Side-chain preferences of a minibinder against an AsnC/Lrp domain protein

Target, transcription regulator AsnC/Lrp ligand binding domain-containing protein: MVTAIVFVNAETDRIPEVAQEIADLDGVTEVYSVTGAIDLVAMVRVRELDDLSAVVSDRLNKVGGIIETETHIAFRAFSKHDLEAAFSLGS

Starting minibinder, 69 residues: SNELEETLESVPPSDTTAALVVLAAHAQKSKDNGGSEAELYELAEFVLRKRPLVSRSDVEDIVRWVLNQ

The two are predicted to dock like this:
Amino acid sequence: MVTAIVFVNAETDRIPEVAQEIADLDGVTEVYSVTGAIDLVAMVRVRELDDLSAVVSDRLNKVGGIIETETHIAFRAFSKHDLEAAFSLGS
Amino acid sequence: SNELEETLESVPPSDTTAALVVLAAHAQKSKDNGGSEAELYELAEFVLRKRPLVSRSDVEDIVRWVLNQ
């Protein structure tokens, strides 16, 4: 599993439509409309890096009304359930 | 002529960090096909040349991450 977090700014009059179009893309698990300078936060979860590349280099480009994106690859996740697994991998 | 250059050209210039995703994907493929550490850093150098706003530290972090997977 590979995760990325994509911050999105969208045309003001299309934010809900952009959010739904992004949420409908293969590899996008959820989209949040948020407070602050960023309009949307999209969570991307795919099996392989090649699928992640397809999201950011192809699928997102097909959504009209995106002004700007900022993509962050999640190198590692920390959670209550994964803490023991992380220690056994030698962190 | 390679897939890295084509894919990188389809990434929006405004999302400089999306180029790191493209690098990561190609670096992983290279590693899976027996690519050396030096070959992975050559991919990182190519991305830096095509996207000057991407930082060297970020491309090096990507390669190190892929190598340690």

The site on the target combined a helical stretch (Leu49, Asp50, Leu52, Ser53, Val56, Ser57, Asn61), strand residues (Val2, Thr69, Glu70, Thr71, Ile73) and a loop (Ala74, Phe75). The binder laid its helix 2 against the helical stretch, reached the strand around Thr69 with the preceding loop, and met Phe75 with helix 4.

All structures and mutation effects were inferred by computation, and none was measured. Each design was built on, and compared with, the best sequence so far, called the baseline.

1. In the computational screen, Asp15Thr with Ala25Gly was predicted to weaken binding greatly. In the starting binder, loop residue Asp15 hydrogen-bonded to target Thr69 and Thr71, while Ala25 in helix 2 rested against target Leu49. The mutant could not be placed reliably on the target. Losing either the carboxylate or the methyl group might have been responsible.

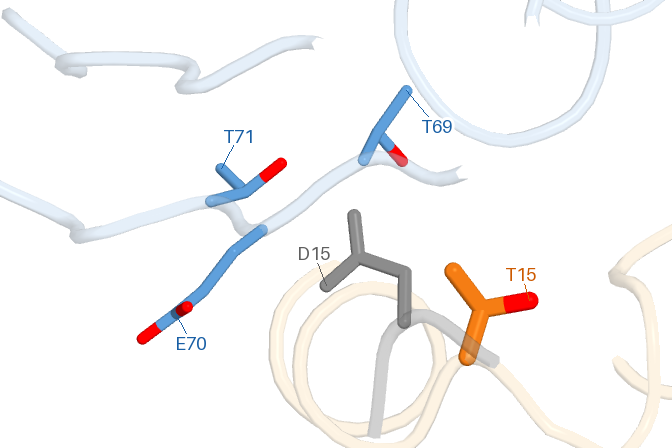
Asp15Thr, with the old side chain in gray, the new one in orange, and target Thr69, Glu70 and Thr71 in blue. Only one of the repeated predictions is pictured each time, with dashes for its possible hydrogen bonds; the description keeps to bonds found in a majority of the models.

2. The predicted effect of Leu20Arg with Val22Lys was much weaker binding. The original helix 2 residues only grazed target Ile73 and Ser53, respectively, and the mutant gave no trustworthy complex. Replacing two hydrophobic side chains with long, charged ones may have disturbed the binder's own packing.

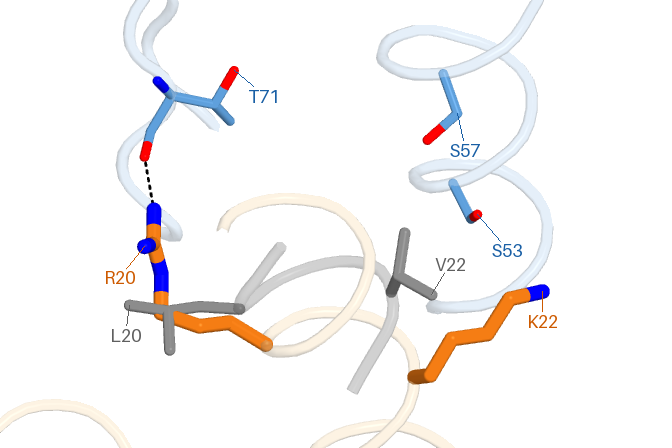
Leu20Arg and Val22Lys, shown with target Ser53, Ser57 and Thr71.

3. Asp61Arg was modelled as a large improvement and became the baseline. In helix 4, the aspartate had scarcely reached target Phe75, whereas arginine lay against it. A longer side chain with a flat, positive tip plausibly suited the aromatic ring better than a short carboxylate did.

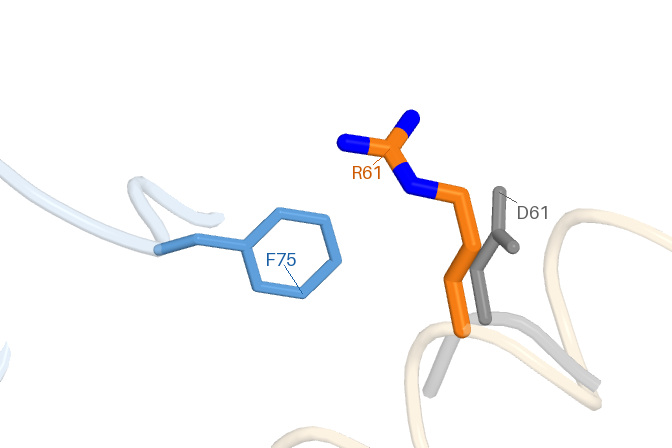
Asp61Arg, shown with target Phe75.

4. Pro12Glu with Asp15Ser was a large predicted loss for binding. In the binder's loop, Pro12 had brushed target Val56 and Asn61, and glutamate found no stable partner. Ser15 lost the hydrogen bonds to target Thr69 and Thr71. Binder Thr17 and Val21 gained packing against Thr71, apparently too little to compensate.

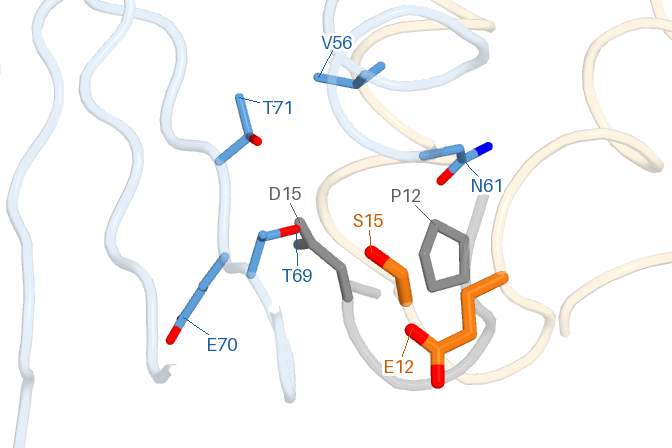
Pro12Glu and Asp15Ser, shown with target Val56, Asn61 and Thr69 to Thr71.

5. For Ala25Val with Trp65Met, computed affinity was severely compromised. Trp65 in helix 4 had spanned target Leu49, Ile73 and Phe75 and hydrogen-bonded to the Phe75 backbone. Methionine lacked that broad ring and its donor, and valine may have crowded target Leu49. With no dependable structure for the mutant, both explanations remained tentative.

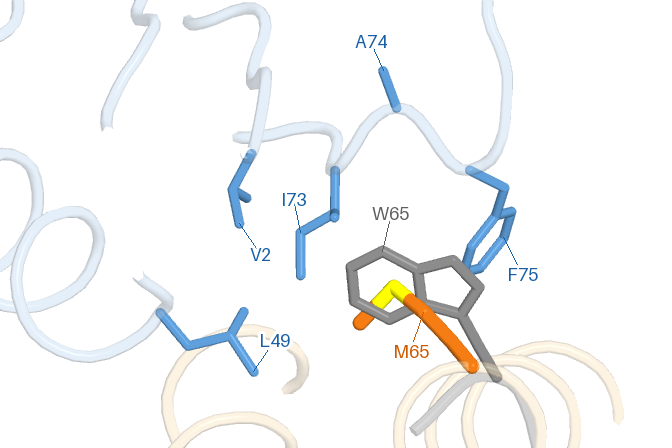
Trp65Met, shown with target Leu49, Ile73 and Phe75.

6. Asp15Ser alone was predicted to weaken binding sharply. Serine kept only a faint contact with target Thr69, giving up the hydrogen bonds to the Thr69 and Thr71 hydroxyls and the Thr71 backbone. It was probably too small to replace a carboxylate that accepted bonds from several directions. The large loss in design 4 therefore did not require Pro12Glu.

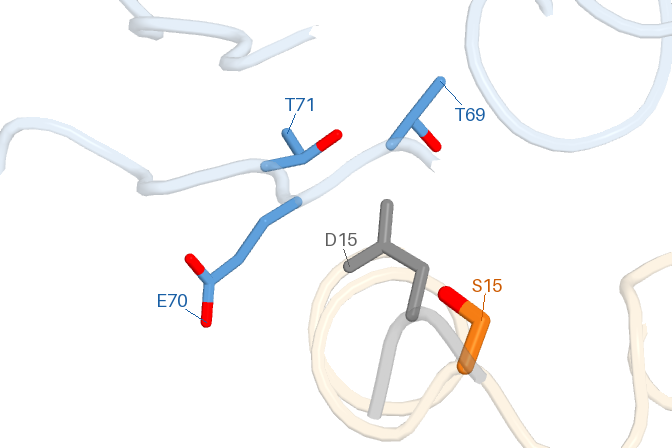
Asp15Ser, shown with target Thr69, Glu70 and Thr71.

7. The expected effect of Ala25Gly alone was much weaker binding. The alanine methyl had sat against target Leu49, while glycine hardly reached Leu49 or Asp50. Glycine probably both left a gap in the hydrophobic contact and made helix 2 less stable.

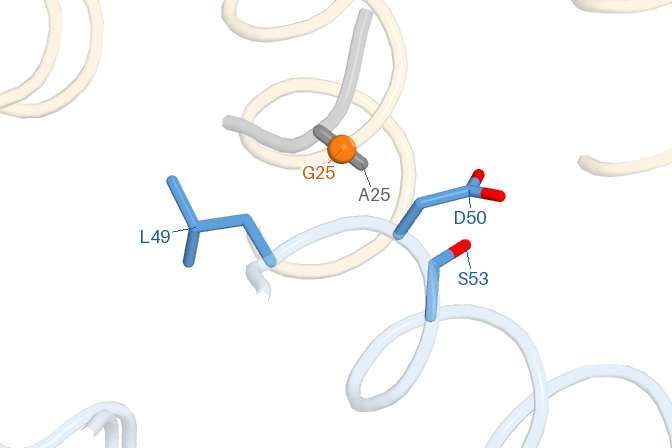
Ala25Gly, shown with target Leu49, Asp50 and Ser53.

8. Ser10Arg with Thr17Gly was modelled as a large improvement, and both joined Arg61 in the baseline. In helix 1, Arg10 kept the packing against target Ser57 and the main-chain hydrogen bond to target Asn61, and added a bond to the Ser57 backbone. In helix 2, Gly17 gave up a hydrogen bond to the backbone of target Thr71. The gain could have come from arginine's new bond, extra room beside the strand, or both.

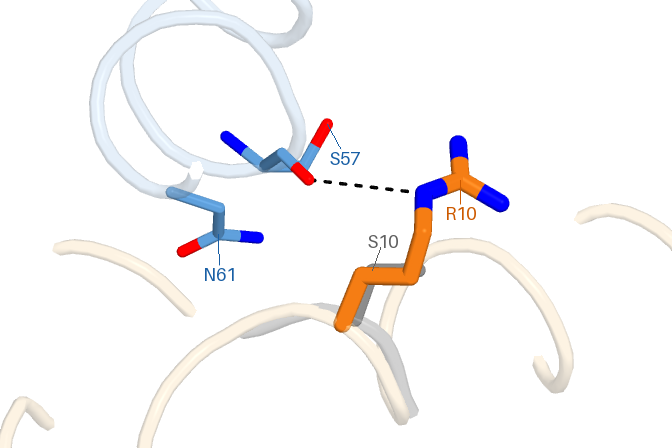
Ser10Arg, shown with target Ser57 and Asn61.

9. Asp15Tyr with Gln28Met was a predicted loss for binding. Met28 in helix 2 touched target Leu49 as glutamine had. Tyr15 traded the bonds to target Thr69 and Thr71 for one to the backbone of target Leu60, and lay against Leu60, Ile66 and Thr69. Binder Pro12 and Ser14 also gained contacts, but the new arrangement seemingly could not replace the aspartate's network.

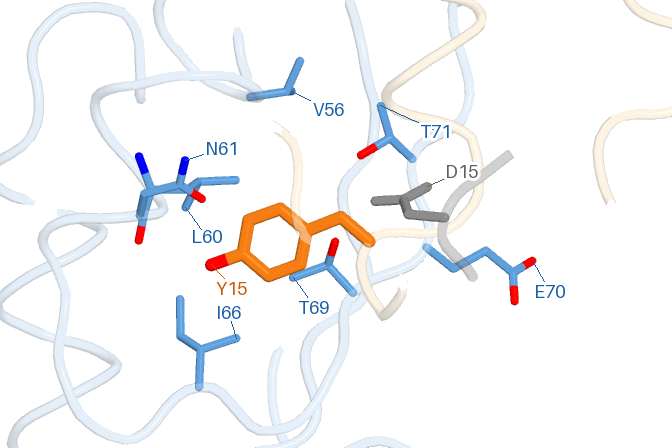
Asp15Tyr, shown with target Leu60, Ile66, Thr69 and Thr71.

10. For Val11Ile, computed affinity was essentially unaltered, and the baseline kept valine. This loop residue retained its contact with target Ser57 and now reached Val56 too, but the added contact brought no evident benefit.

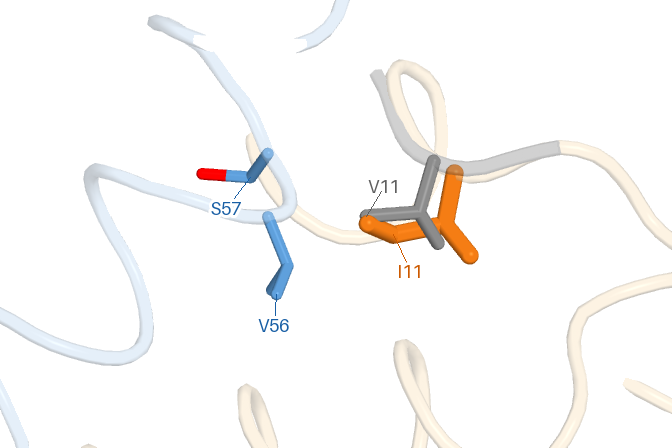
Val11Ile, shown with target Val56 and Ser57.

11. Gly17Lys was predicted to weaken binding. Glycine had only skimmed target Thr71, whereas lysine extended to target His72. Fitting a long, charged side chain beside the strand may have cost more than the contact returned.

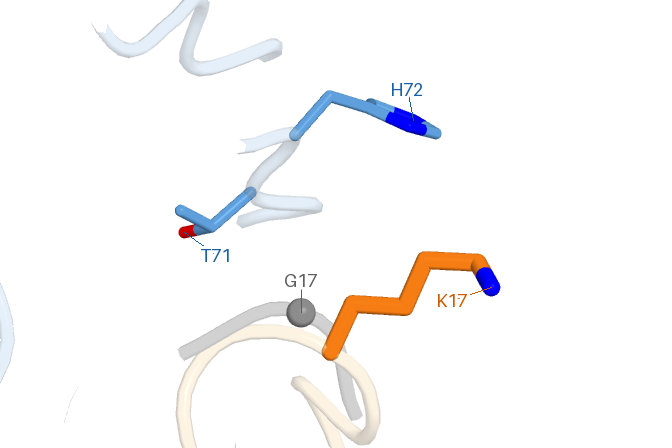
Gly17Lys, shown with target Thr71 and His72.

12. The expected effect of Asp15Ser, now on the baseline carrying Arg10 and Gly17, was weaker binding. The hydrogen bonds to target Thr69 and Thr71 again gave way to a marginal contact with Thr69. The penalty was smaller than in design 6, perhaps because the rest of this interface held better.

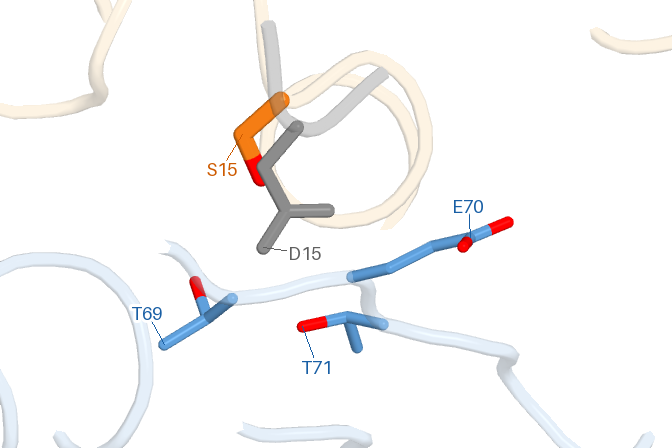
Asp15Ser beside target Thr69, Glu70 and Thr71.

13. Pro12Ala was predicted to be a wash and was not kept. Proline had lightly touched target Thr69, and alanine made no lasting contact. This loop side chain appeared to contribute little.

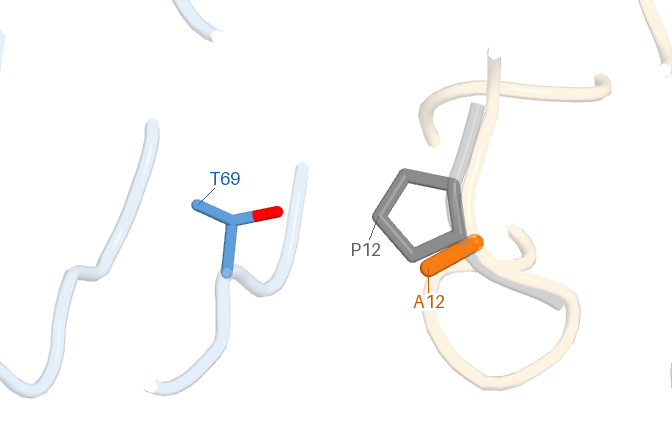
Pro12Ala, shown with target Thr69.

14. Ile62Val was roughly binding-neutral in the prediction, so isoleucine stayed. Both side chains met target Phe75 from helix 4, suggesting that the smaller branched hydrophobe was enough.

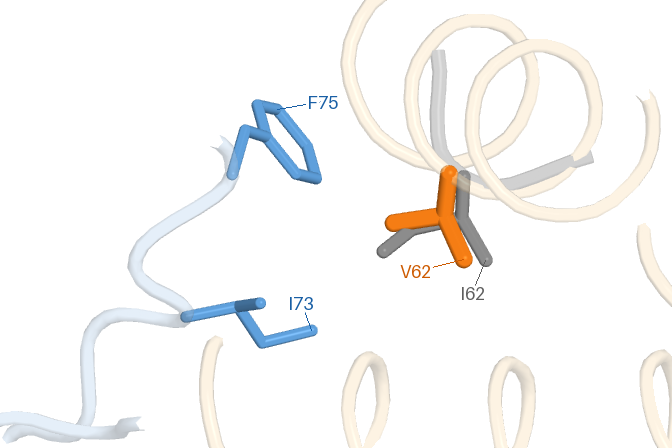
Ile62Val, shown with target Ile73 and Phe75.

15. For Val22Ser with Trp65Leu, computed affinity was badly compromised. Ser22 gained a hydrogen bond to target Ser57. Leu65 still touched target Phe75 but lost Leu49, Ile73 and the backbone hydrogen bond, and binder Gln28 also came away from Leu49. The missing indole was the more plausible cause, although neither mutation was tested alone.

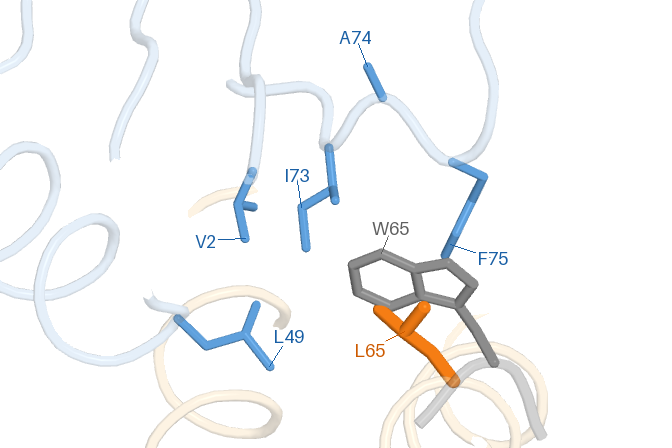
Trp65Leu, shown with target Leu49, Ile73 and Phe75.

16. Gly17Leu was predicted to weaken binding. Like lysine, leucine replaced a slight contact with target Thr71 by packing against His72. Since charged and hydrophobic residues both fared worse than glycine, bulk seemed the likelier problem.

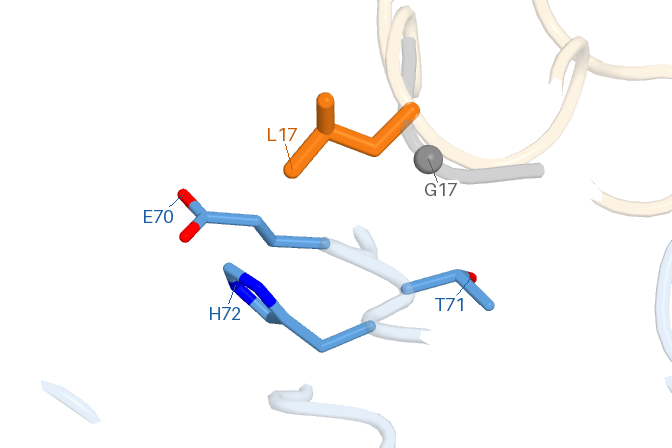
Gly17Leu, shown with target Glu70, Thr71 and His72.

17. With Lys29Arg, binding was expected to be neither stronger nor weaker, and lysine remained. Both residues formed a salt bridge from helix 2 to target Asp50, so either positive group seemed to serve.

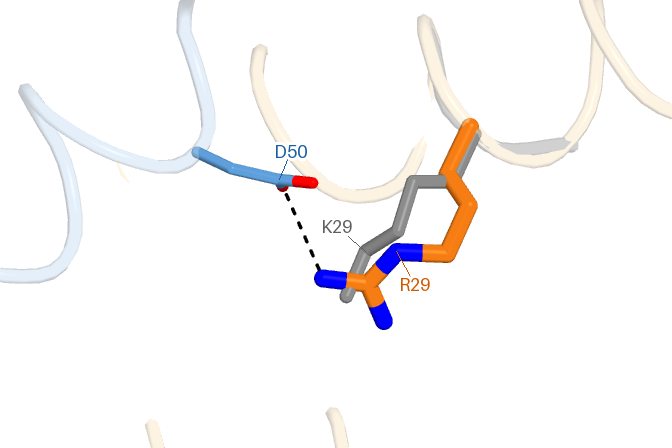
Lys29Arg, shown with target Asp50.

18. Arg10Ser with Ala24Ile was modelled as a setback. Ser10 kept the hydrogen bonds to target Ser57 and Asn61 but lost the packing against Ser57, so the bond gained in design 8 did not require arginine. Ile24 in helix 2 still met target Leu49, yet binder Trp65 lost Leu49, Ile73 and its bond to the Phe75 backbone. Isoleucine may have displaced the tryptophan, though the two mutations' shares could not be separated.

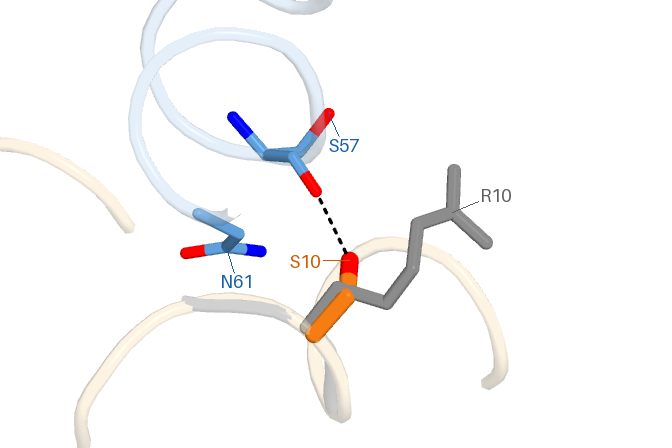
Arg10Ser, shown with target Ser57 and Asn61.

19. For Asp15Asn with Lys29Tyr, predicted affinity was compromised. Asn15 still hydrogen-bonded to target Thr69 and Thr71, while Tyr29 lost the salt bridge to target Asp50 and found no consistent replacement. The missing salt bridge, weaker bonds from a neutral amide, or both could have explained the drop.

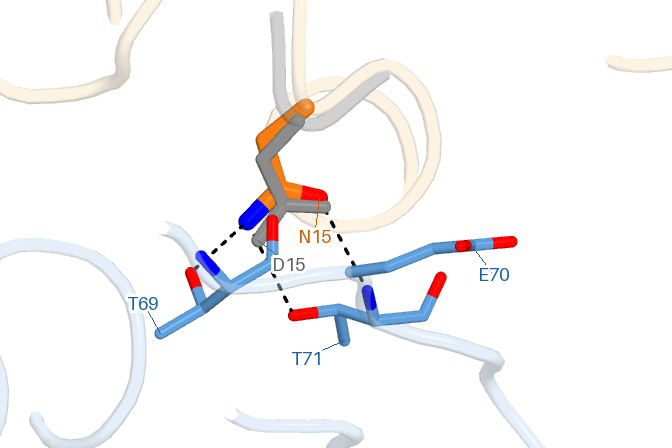
Asp15Asn, shown with target Thr69, Glu70 and Thr71.

The best overall was design 8, which carried Ser10Arg, Thr17Gly and Asp61Arg. It had a confidently modelled interface and was predicted to bind far better than the start.

Final sequence: SNELEETLERVPPSDTGAALVVLAAHAQKSKDNGGSEAELYELAEFVLRKRPLVSRSDVERIVRWVLNQ

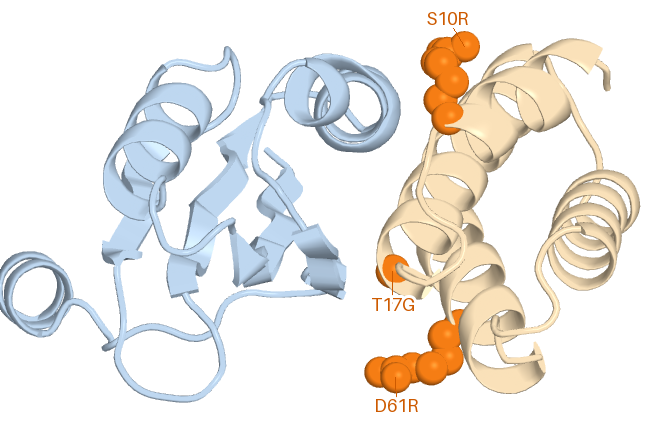
The final complex, with the target in pale blue, the binder in pale orange, and side chains that differ from the start as orange spheres.

The predictions favored a polar anchor beside a closely fitted hydrophobic patch. The anchor was binder Asp15, bonded to target Thr69 and Thr71. In the patch, binder Ala18 and Val21 covered target Val56 and its neighbors, while Ala24, Ala25 and Gln28 surrounded target Leu49. Binder Trp65 linked Leu49 to Ile73 and Phe75, and its large ring appeared important, though it was only replaced in double mutants.

Around this core, the predictions favored arginine at binder position 61 against target Phe75, and Arg10 together with Gly17. Lysine or arginine suited position 29 opposite target Asp50, and valine or isoleucine suited positions 11 and 62. The clearest things to avoid were serine at 15, glycine at 25 and bulky residues at 17. Paired mutations also cautioned against other replacements of Asp15, positive charges at 20 and 22, larger side chains at 24 and 25, and smaller ones at 65.